The target was the addiction module toxin RelE from Mucilaginibacter, or possibly one domain of it. Its binding site lay mainly on helices, with an adjoining strand and loop, and mixed hydrophobic side chains with charged ones.

Target sequence: MIYNFSISPKAIKEIQESGDWYEEKQIGLGYRFETQVAAKIESVRSNPFHYPLKGKYREANLPDFPFLILYEIDEVYKAITIASVFHTSRHPNKK

The starting binder was an antibody Fv: VH: EVKLHQSGAELVNPGASVKISCKAPGYARLFPRTEWVKQRPGHGLEWIGEIISFLGYTNYNEKFKDKATFTADTSSNTAYMQLSSLTSDDSAVYYCAKDKPRYWGQGTTVTVSS VL: DIELTQSPSSMYASLGERVTITCKASQDIDDELNWFQQKPGKSPKTLIYHADKLMDGVPSRFSGSGSGQDYSLIISSLEFEDMGIYYCLQLDEFPFTFGGGTKLELK

Here is the predicted structure of the unmutated complex.
Amino acid sequence: MIYNFSISPKAIKEIQESGDWYEEKQIGLGYRFETQVAAKIESVRSNPFHYPLKGKYREANLPDFPFLILYEIDEVYKAITIASVFHTSRHPNKK
Amino acid sequence: EVKLHQSGAELVNPGASVKISCKAPGYARLFPRTEWVKQRPGHGLEWIGEIISFLGYTNYNEKFKDKATFTADTSSNTAYMQLSSLTSDDSAVYYCAKDKPRYWGQGTTVTVSS
Amino acid sequence: DIELTQSPSSMYASLGERVTITCKASQDIDDELNWFQQKPGKSPKTLIYHADKLMDGVPSRFSGSGSGQDYSLIISSLEFEDMGIYYCLQLDEFPFTFGGGTKLELK
């Protein structure tokens, strides 16, 4: 079963800013970052319980970028909410 | 060299709807964000809202949430804004824009006949 | 909503003159401010992003400065093609908001 998803305004801003930052460092790098975000969201939608629960949120890491996707599961509506996409070393205790 | 191309000018009756397109060929991001802006003579510029269709995300300025509806076709790299229940206050130039915005469309003039 | 107050609302300046246009935000916007130029009958053209970063292809006579609530657009030596209306835009908080504009006319 594939869960529906929504993305918080905070997470949208984080994805866009990080993509912009990577694209400024190297043409095409923002696109590659976004590709991994999209692939990880699909992985979460297909198997939402796979990734570890850490406090309020579950954490899914990107394979080639030092970022975490924080999300919640709504089992009633079979949906996930992407709460944050943030750099692992920026503020580790502010998930 | 991102070029935003908007659909042409519209002359419409009150109460009608209009759908404005914005094409962005060559925009090389997976999550393209499109913003929409209204400009009336003497009233400055107003941000209507934004869409990232690939992420299922729309965000409307509360002032426009019952007026504007955003859609997009990611396969053709085209965003759309539909304006409904048109009145003379909706007569304006409408712009699409991208990247905070760094890129602006040429504008689409909508004229609602009195 | 964050209010942006531009000063002056209009001005006349001579070729070669240094022009300064200001934009004051109602709260700290953390350098999330862009500057646009709009010529009559044309779409806006972004000049400056993130308060002080020059867009590619924009002449070096344009610069931006400021922080917190107070920002400036500077034209070091005015040229004929610089006539038009200049706007600031804040991108710190939804809804994004524009300044009222500054009309720049040549003497």

Every structure and binding outcome described here was computed, and none was measured. Binder residues are marked VH or VL, and unmarked residues belong to the target. Numbering is sequential along each chain rather than by an antibody scheme.

The starting interface depended on VH. In CDR-H1, VH Arg29 formed salt bridges with Asp20 and Glu34, VH Leu30 lay against Tyr31, Glu34 and Thr35, and VH Phe31 nestled among Ile15, Glu34, Val37 and Ala38. CDR-H2 covered Ile12. In CDR-H3, VH Arg102 paired with Glu24, while VH Asp99 sat near the like-charged Asp20.

The first variant combined VH p.Arg33Glu in CDR-H1 with VH p.Lys100Phe in CDR-H3. The arginine had only grazed Gln16, and the lysine Asp20. This variant was predicted to bind far more tightly than the start and became the running best. The pose shifted, with VH Phe100 resting on Ile12 and Lys13, VH Glu33 brushing Ile12, and VH Tyr57 reaching Phe5. Added hydrophobic contact and less positive charge near Lys13 may both have helped, but neither change was tested alone.

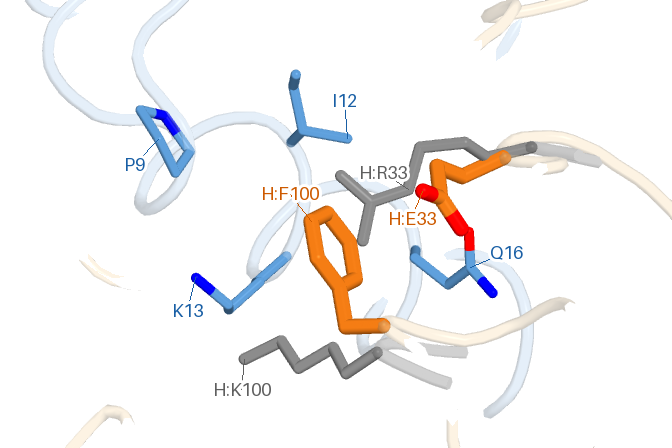
VH p.Lys100Phe and p.Arg33Glu near Pro9, Ile12, Lys13 and Gln16, with the old binder laid onto the new pose (old side chains gray, new ones orange, target residues blue). Only one of the repeated predictions is pictured each time, with dashes for its possible hydrogen bonds; the text goes by what most predictions agree on, which may be fewer bonds.

The next variant carried VH p.Ile52Ser in CDR-H2 and VH p.Asp99Arg. The isoleucine had leaned on Ile12, and the aspartate had hydrogen-bonded to Gln16 while lying close to Asp20. The pair seemed to leave predicted affinity lower and was dropped. VH Arg99 made a salt bridge with Asp20, but VH Ser52 had no lasting contact, and VL Leu91 lost its backbone hydrogen bond to Lys13. The new charge pair may have been insufficient to repay these losses.

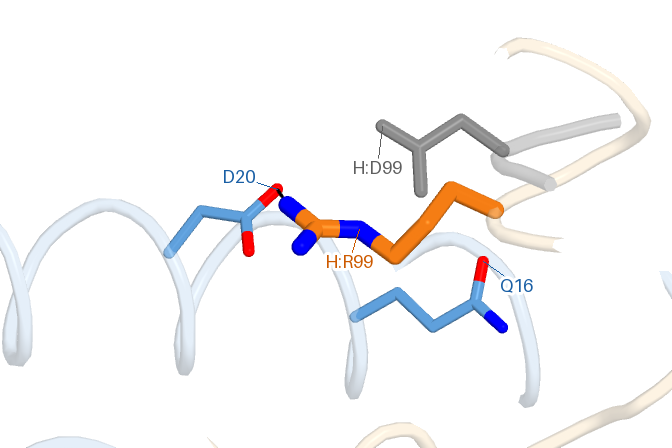
VH p.Asp99Arg beside target Gln16 and Asp20.

VH p.Lys98Leu in CDR-H3 was then paired with VL p.Asp92Phe in CDR-L3. The lysine had made no stable contact, and the aspartate had only skimmed Pro9. Checked in silico, the variant looked neither better nor worse, so the running best stood. VH Leu98 stayed off the target and VL Phe92 still only skimmed Pro9, suggesting that neither hydrophobic side chain found much surface to bury.

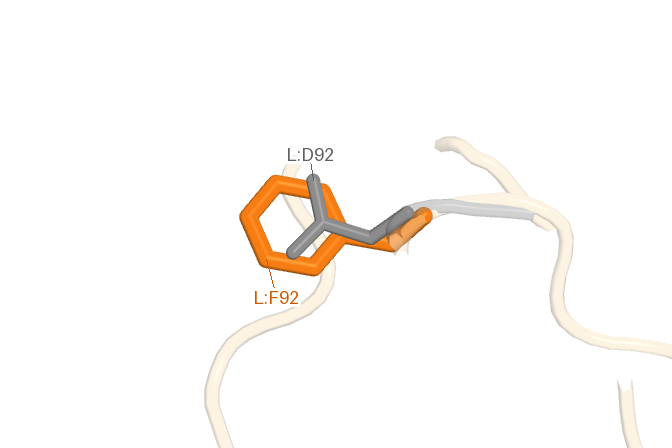
VL p.Asp92Phe, with no target residue near enough to draw.

Two conservative CDR-L3 changes followed, VL p.Glu93Asp and VL p.Phe94Tyr. The glutamate had touched Pro9 lightly, and the phenylalanine had packed against it. Their computed effect on binding was negligible, and neither was kept. Both replacements preserved those contacts, as expected when an acid stays an acid and a ring stays a ring. A new hydrogen bond from VH Tyr57 to the Ile7 backbone brought no evident net gain.

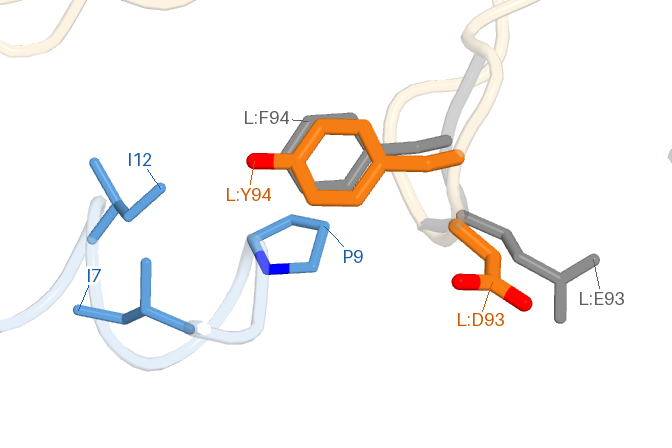
VL p.Phe94Tyr and p.Glu93Asp with target Ile7, Pro9 and Ile12.

Another variant joined VH p.Leu55His in CDR-H2 to VH p.Asp99Glu. The leucine had lain against Ile7, Ala38 and Ile41, and the aspartate had bonded to Gln16 near Asp20. The variant was predicted to bind far more loosely and was discarded. It could not be placed reliably on the target, so its contacts were unknown. Polar histidine plausibly suited that hydrophobic patch poorly, although a longer acid near Asp20 could also have contributed.

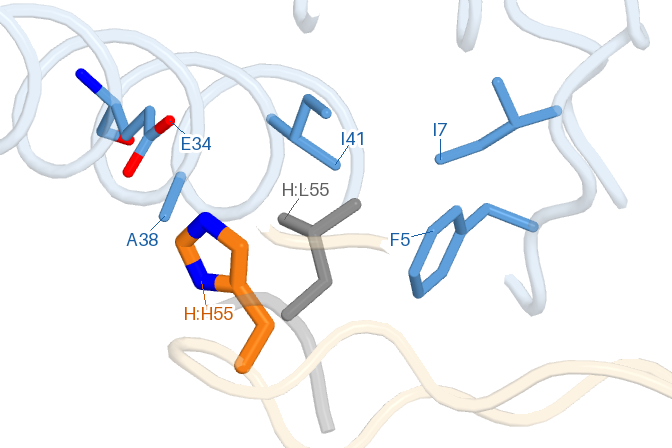
VH p.Leu55His, laid onto the earlier design's pose, with target Phe5, Ile7, Glu34, Ala38 and Ile41.

VH p.Glu33Leu was tested alone, replacing a glutamate that just reached Ile12. It appeared to leave modelled affinity about where it was, and the glutamate stayed. VH Leu33 and VH Tyr57 both settled against Ile12, but the hydrogen bond from VL Leu91 to Lys13 disappeared. Gains and losses may have cancelled, and a negative charge was apparently not essential at this position.

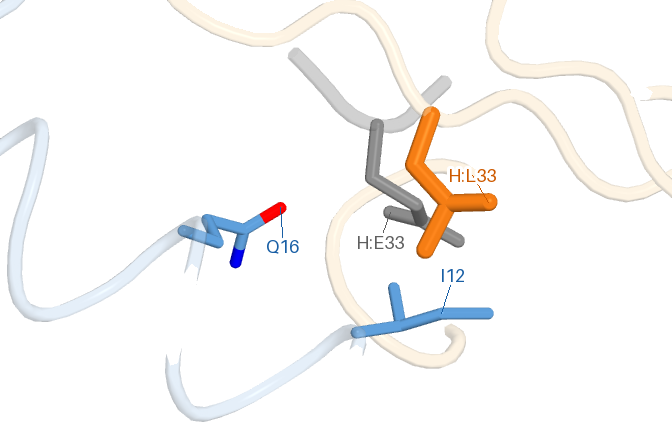
VH p.Glu33Leu beside target Ile12 and Gln16.

The neighbouring change, VH p.Pro32Asp, replaced a CDR-H1 proline that had grazed Glu34. In silico it looked like an upgrade, and it became the running best. The aspartate made no steady contact itself. However, VH Arg29 now lay against Gln16 and hydrogen-bonded to its backbone, and VH Leu30 regained a backbone hydrogen bond to Glu34 that the first variant had lost. VH Phe54 meanwhile left Glu34 and Ala38. Because proline restricts the backbone, its removal may have let the loop settle more closely onto the helices.

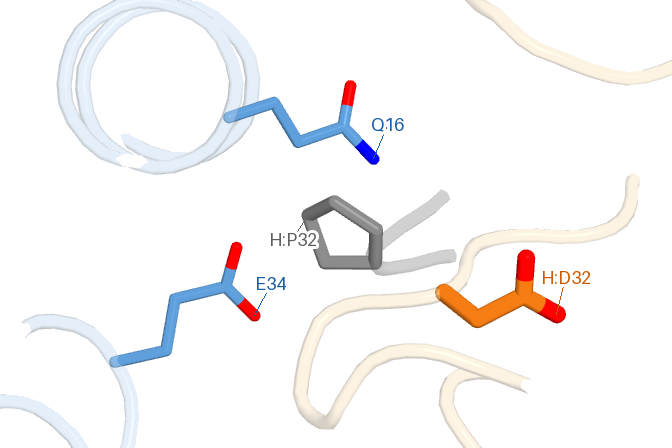
VH p.Pro32Asp with target Gln16 and Glu34.

In CDR-L1, VL p.Asp31Gly removed a side chain that had no persistent contact with the target. It had essentially no effect on predicted binding and was not retained. The glycine made no contact either, consistent with a position outside the interface.

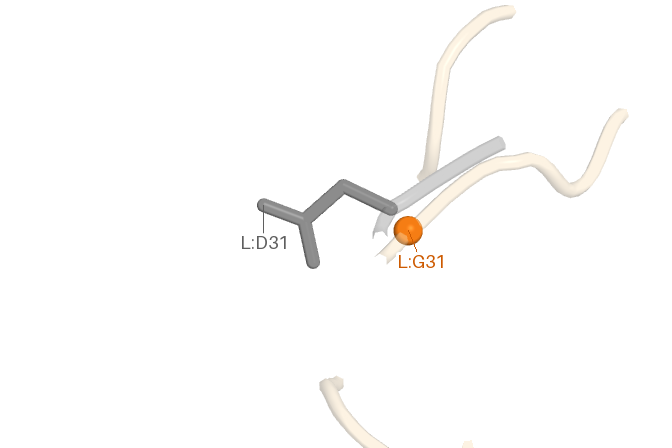
VL p.Asp31Gly, with no target residue within drawing range.

VH p.Leu30Tyr enlarged a residue that had touched Tyr31 and Glu34 and bonded to Glu34 through its backbone. The variant was predicted to bind much like the running best, which stood. The tyrosine kept these contacts and extended to Thr35 and Ala38, while VH Phe31 lost touch with Ile41. Wider coverage at one position may have been offset next door.

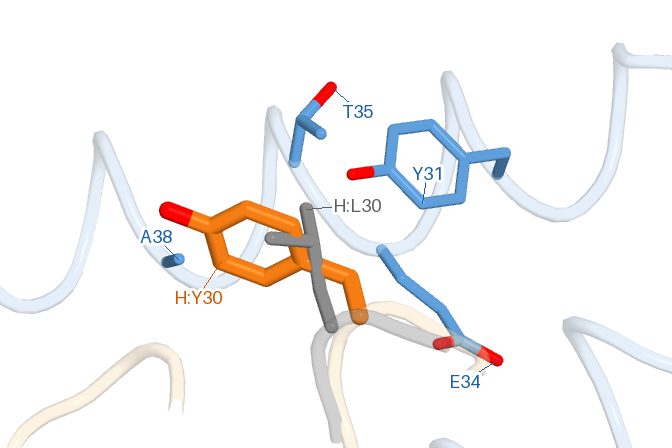
VH p.Leu30Tyr with target Tyr31, Glu34, Thr35 and Ala38.

Next came VH p.Glu33Lys with VL p.Glu32Asp in CDR-L1. In the running best, VH Glu33 had lightly touched Gln16, and VL Glu32 had formed a salt bridge with Lys13. These changes seemed to lower the computed affinity and were rejected. VL Asp32 kept the salt bridge and VH Lys33 brushed Ile12, but VH Leu30 and VH Phe31 lost their backbone hydrogen bonds to Glu34. The bond from VH Tyr57 to Ile7, present in the running best, also went. Restoring a positive charge at VH position 33 may have disturbed the fit, though the shorter VL acid could have shared the blame.

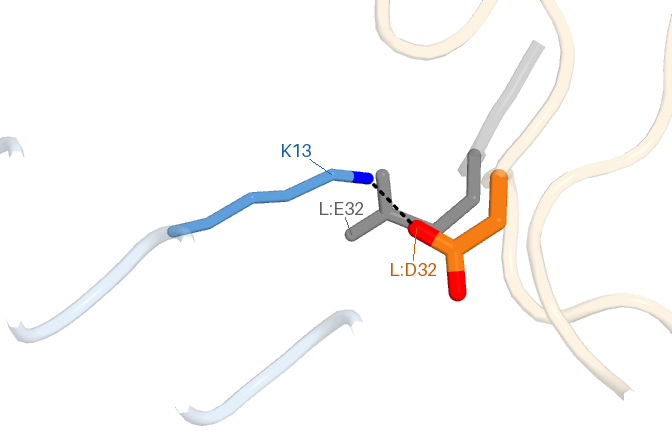
VL p.Glu32Asp beside target Lys13.

VH p.Leu30Ser and the CDR-L3 change VL p.Phe96Leu both reduced side-chain size. The leucine had contacted Tyr31 and Glu34, and the phenylalanine Pro9. In the calculation the variant looked about even, and it was set aside. VH Ser30 still touched Glu34 but lacked the backbone hydrogen bond, and VL Leu96 fell away from the target. New contacts, including VL Phe94 against Ile12, may have compensated.

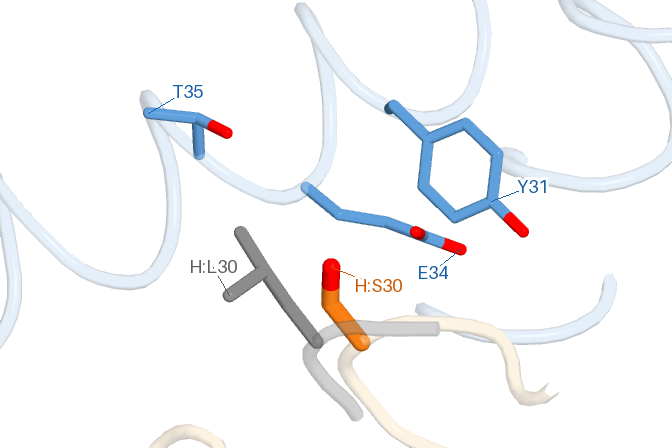
VH p.Leu30Ser with target Tyr31, Glu34 and Thr35.

VH p.Tyr57Pro in CDR-H2 was combined with VH p.Asp99Leu. The tyrosine had lain along the strand at Phe5 and Ser6 and hydrogen-bonded to the Ile7 backbone, whereas the aspartate had only grazed Gln16. The predicted effect was strongly unfavorable, and the running best was unchanged. VH Pro57 made no stable contact, VH Leu99 met Ile12, and the pose shifted, taking CDR-L3 contacts away from Pro9 and Lys13. Losing the hold on the strand was a likely cause, since proline offers neither an aromatic ring nor a hydroxyl, but the two changes were not separated.

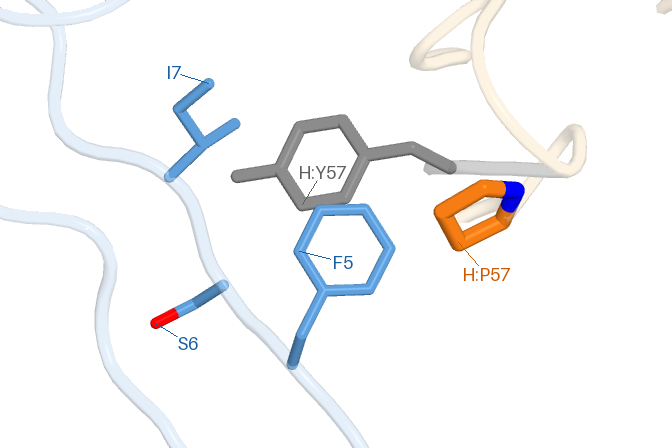
VH p.Tyr57Pro with target Phe5, Ser6 and Ile7.

VH p.Asp99Tyr then altered the same aspartate, with its slight Gln16 contact, on its own. Predicted affinity seemed to stay where it was, and the change was not adopted. VH Tyr99 hydrogen-bonded to Asp20, while VL Leu91 lost its bond to Lys13, perhaps an even trade. The aspartate thus appeared dispensable, which cast suspicion on the partner changes in earlier variants without proving arginine, glutamate or leucine harmless here.

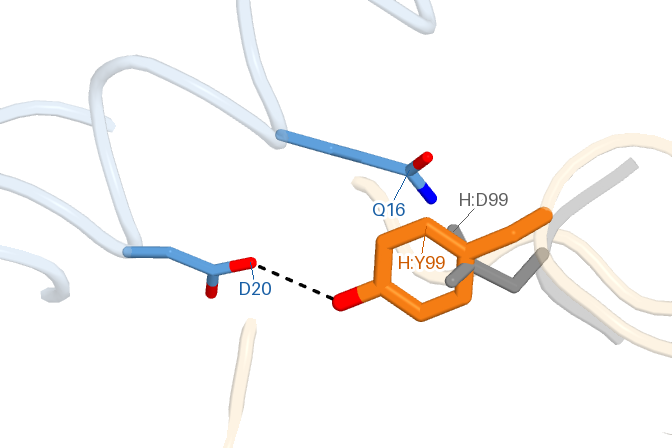
VH p.Asp99Tyr beside target Gln16 and Asp20.

A further variant combined VH p.Phe54Lys in CDR-H2 with VL p.Leu91Asp in CDR-L3. The phenylalanine by then had no steady contact, and the leucine had bonded to Lys13 through its backbone. Checked computationally, the pair looked like an improvement and became the running best. VL Asp91 formed a salt bridge with Lys13, alongside that of VL Glu32, while VH Lys54 remained off the target. VH Phe31 gained Ile7 and VH Glu33 hydrogen-bonded to Gln16, although VH Phe100 left Ile12 and Lys13. The added charge pair offered the simplest explanation, but a contribution from VH Lys54 could not be excluded.

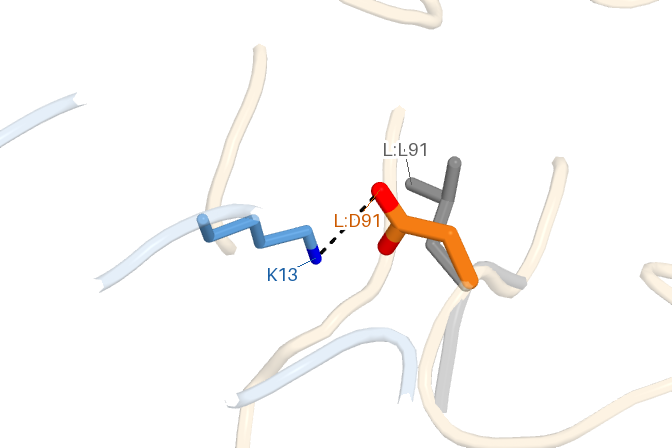
VL p.Leu91Asp beside target Lys13.

VH p.Glu33Asn and VL p.Glu32Gln replaced two acids with amides. The first acid had hydrogen-bonded to Gln16, and the second had formed a salt bridge with Lys13. The modelled effect on binding was neutral, and neither change was kept. VH Asn33 retained the bond to Gln16, and VL Gln32 hydrogen-bonded to Lys13. Neutral polar groups apparently sufficed, perhaps because VL Asp91 still supplied a countercharge.

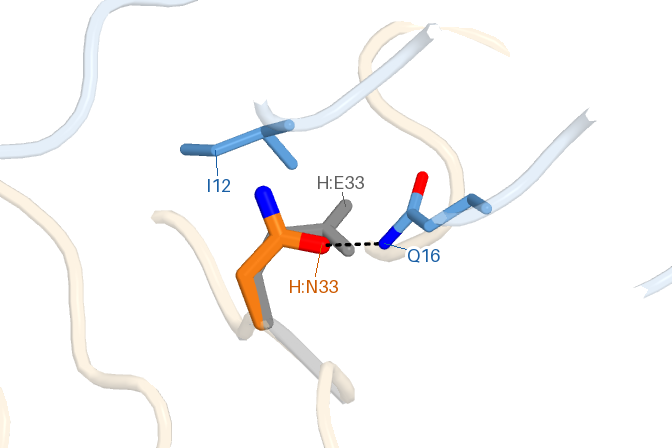
VH p.Glu33Asn with target Ile12 and Gln16.

The best design overall therefore carried VH p.Pro32Asp, p.Arg33Glu, p.Phe54Lys and p.Lys100Phe, together with VL p.Leu91Asp. It was predicted to bind far better than the start, and its interface was modelled with confidence.

Final sequence: VH: EVKLHQSGAELVNPGASVKISCKAPGYARLFDETEWVKQRPGHGLEWIGEIISKLGYTNYNEKFKDKATFTADTSSNTAYMQLSSLTSDDSAVYYCAKDFPRYWGQGTTVTVSS VL: DIELTQSPSSMYASLGERVTITCKASQDIDDELNWFQQKPGKSPKTLIYHADKLMDGVPSRFSGSGSGQDYSLIISSLEFEDMGIYYCLQDDEFPFTFGGGTKLELK

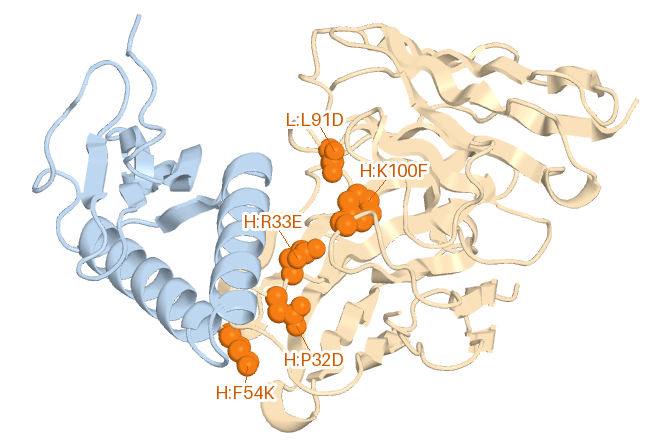
The whole final complex, with the target pale blue, the binder pale orange and side chains that differ from the start shown as orange spheres.

Taken together, the predictions favored a binder with aromatic contacts bordered by polar ones. VH Phe31, which was never varied, filled the hydrophobic patch of Ile7, Ile15, Val37, Ala38 and Ile41. VH Tyr57 provided a ring and a hydrogen bond along the strand, and either phenylalanine or tyrosine at VL position 94 covered Pro9. Around these, the favored design placed VH Arg29 against Asp20 and met Lys13 with an acid at VL position 91 and an acid or amide at VL position 32. Aspartate was preferred to proline at VH position 32, while VH position 33 accepted glutamate, asparagine or leucine, and VH position 30 tolerated both large and small residues.

The predictions argued against a positive charge at VH position 33, serine at VH position 52, histidine at VH position 55 and proline at VH position 57, although each warning rested on paired changes. Extra bulk at the rim of the interface brought no predicted benefit.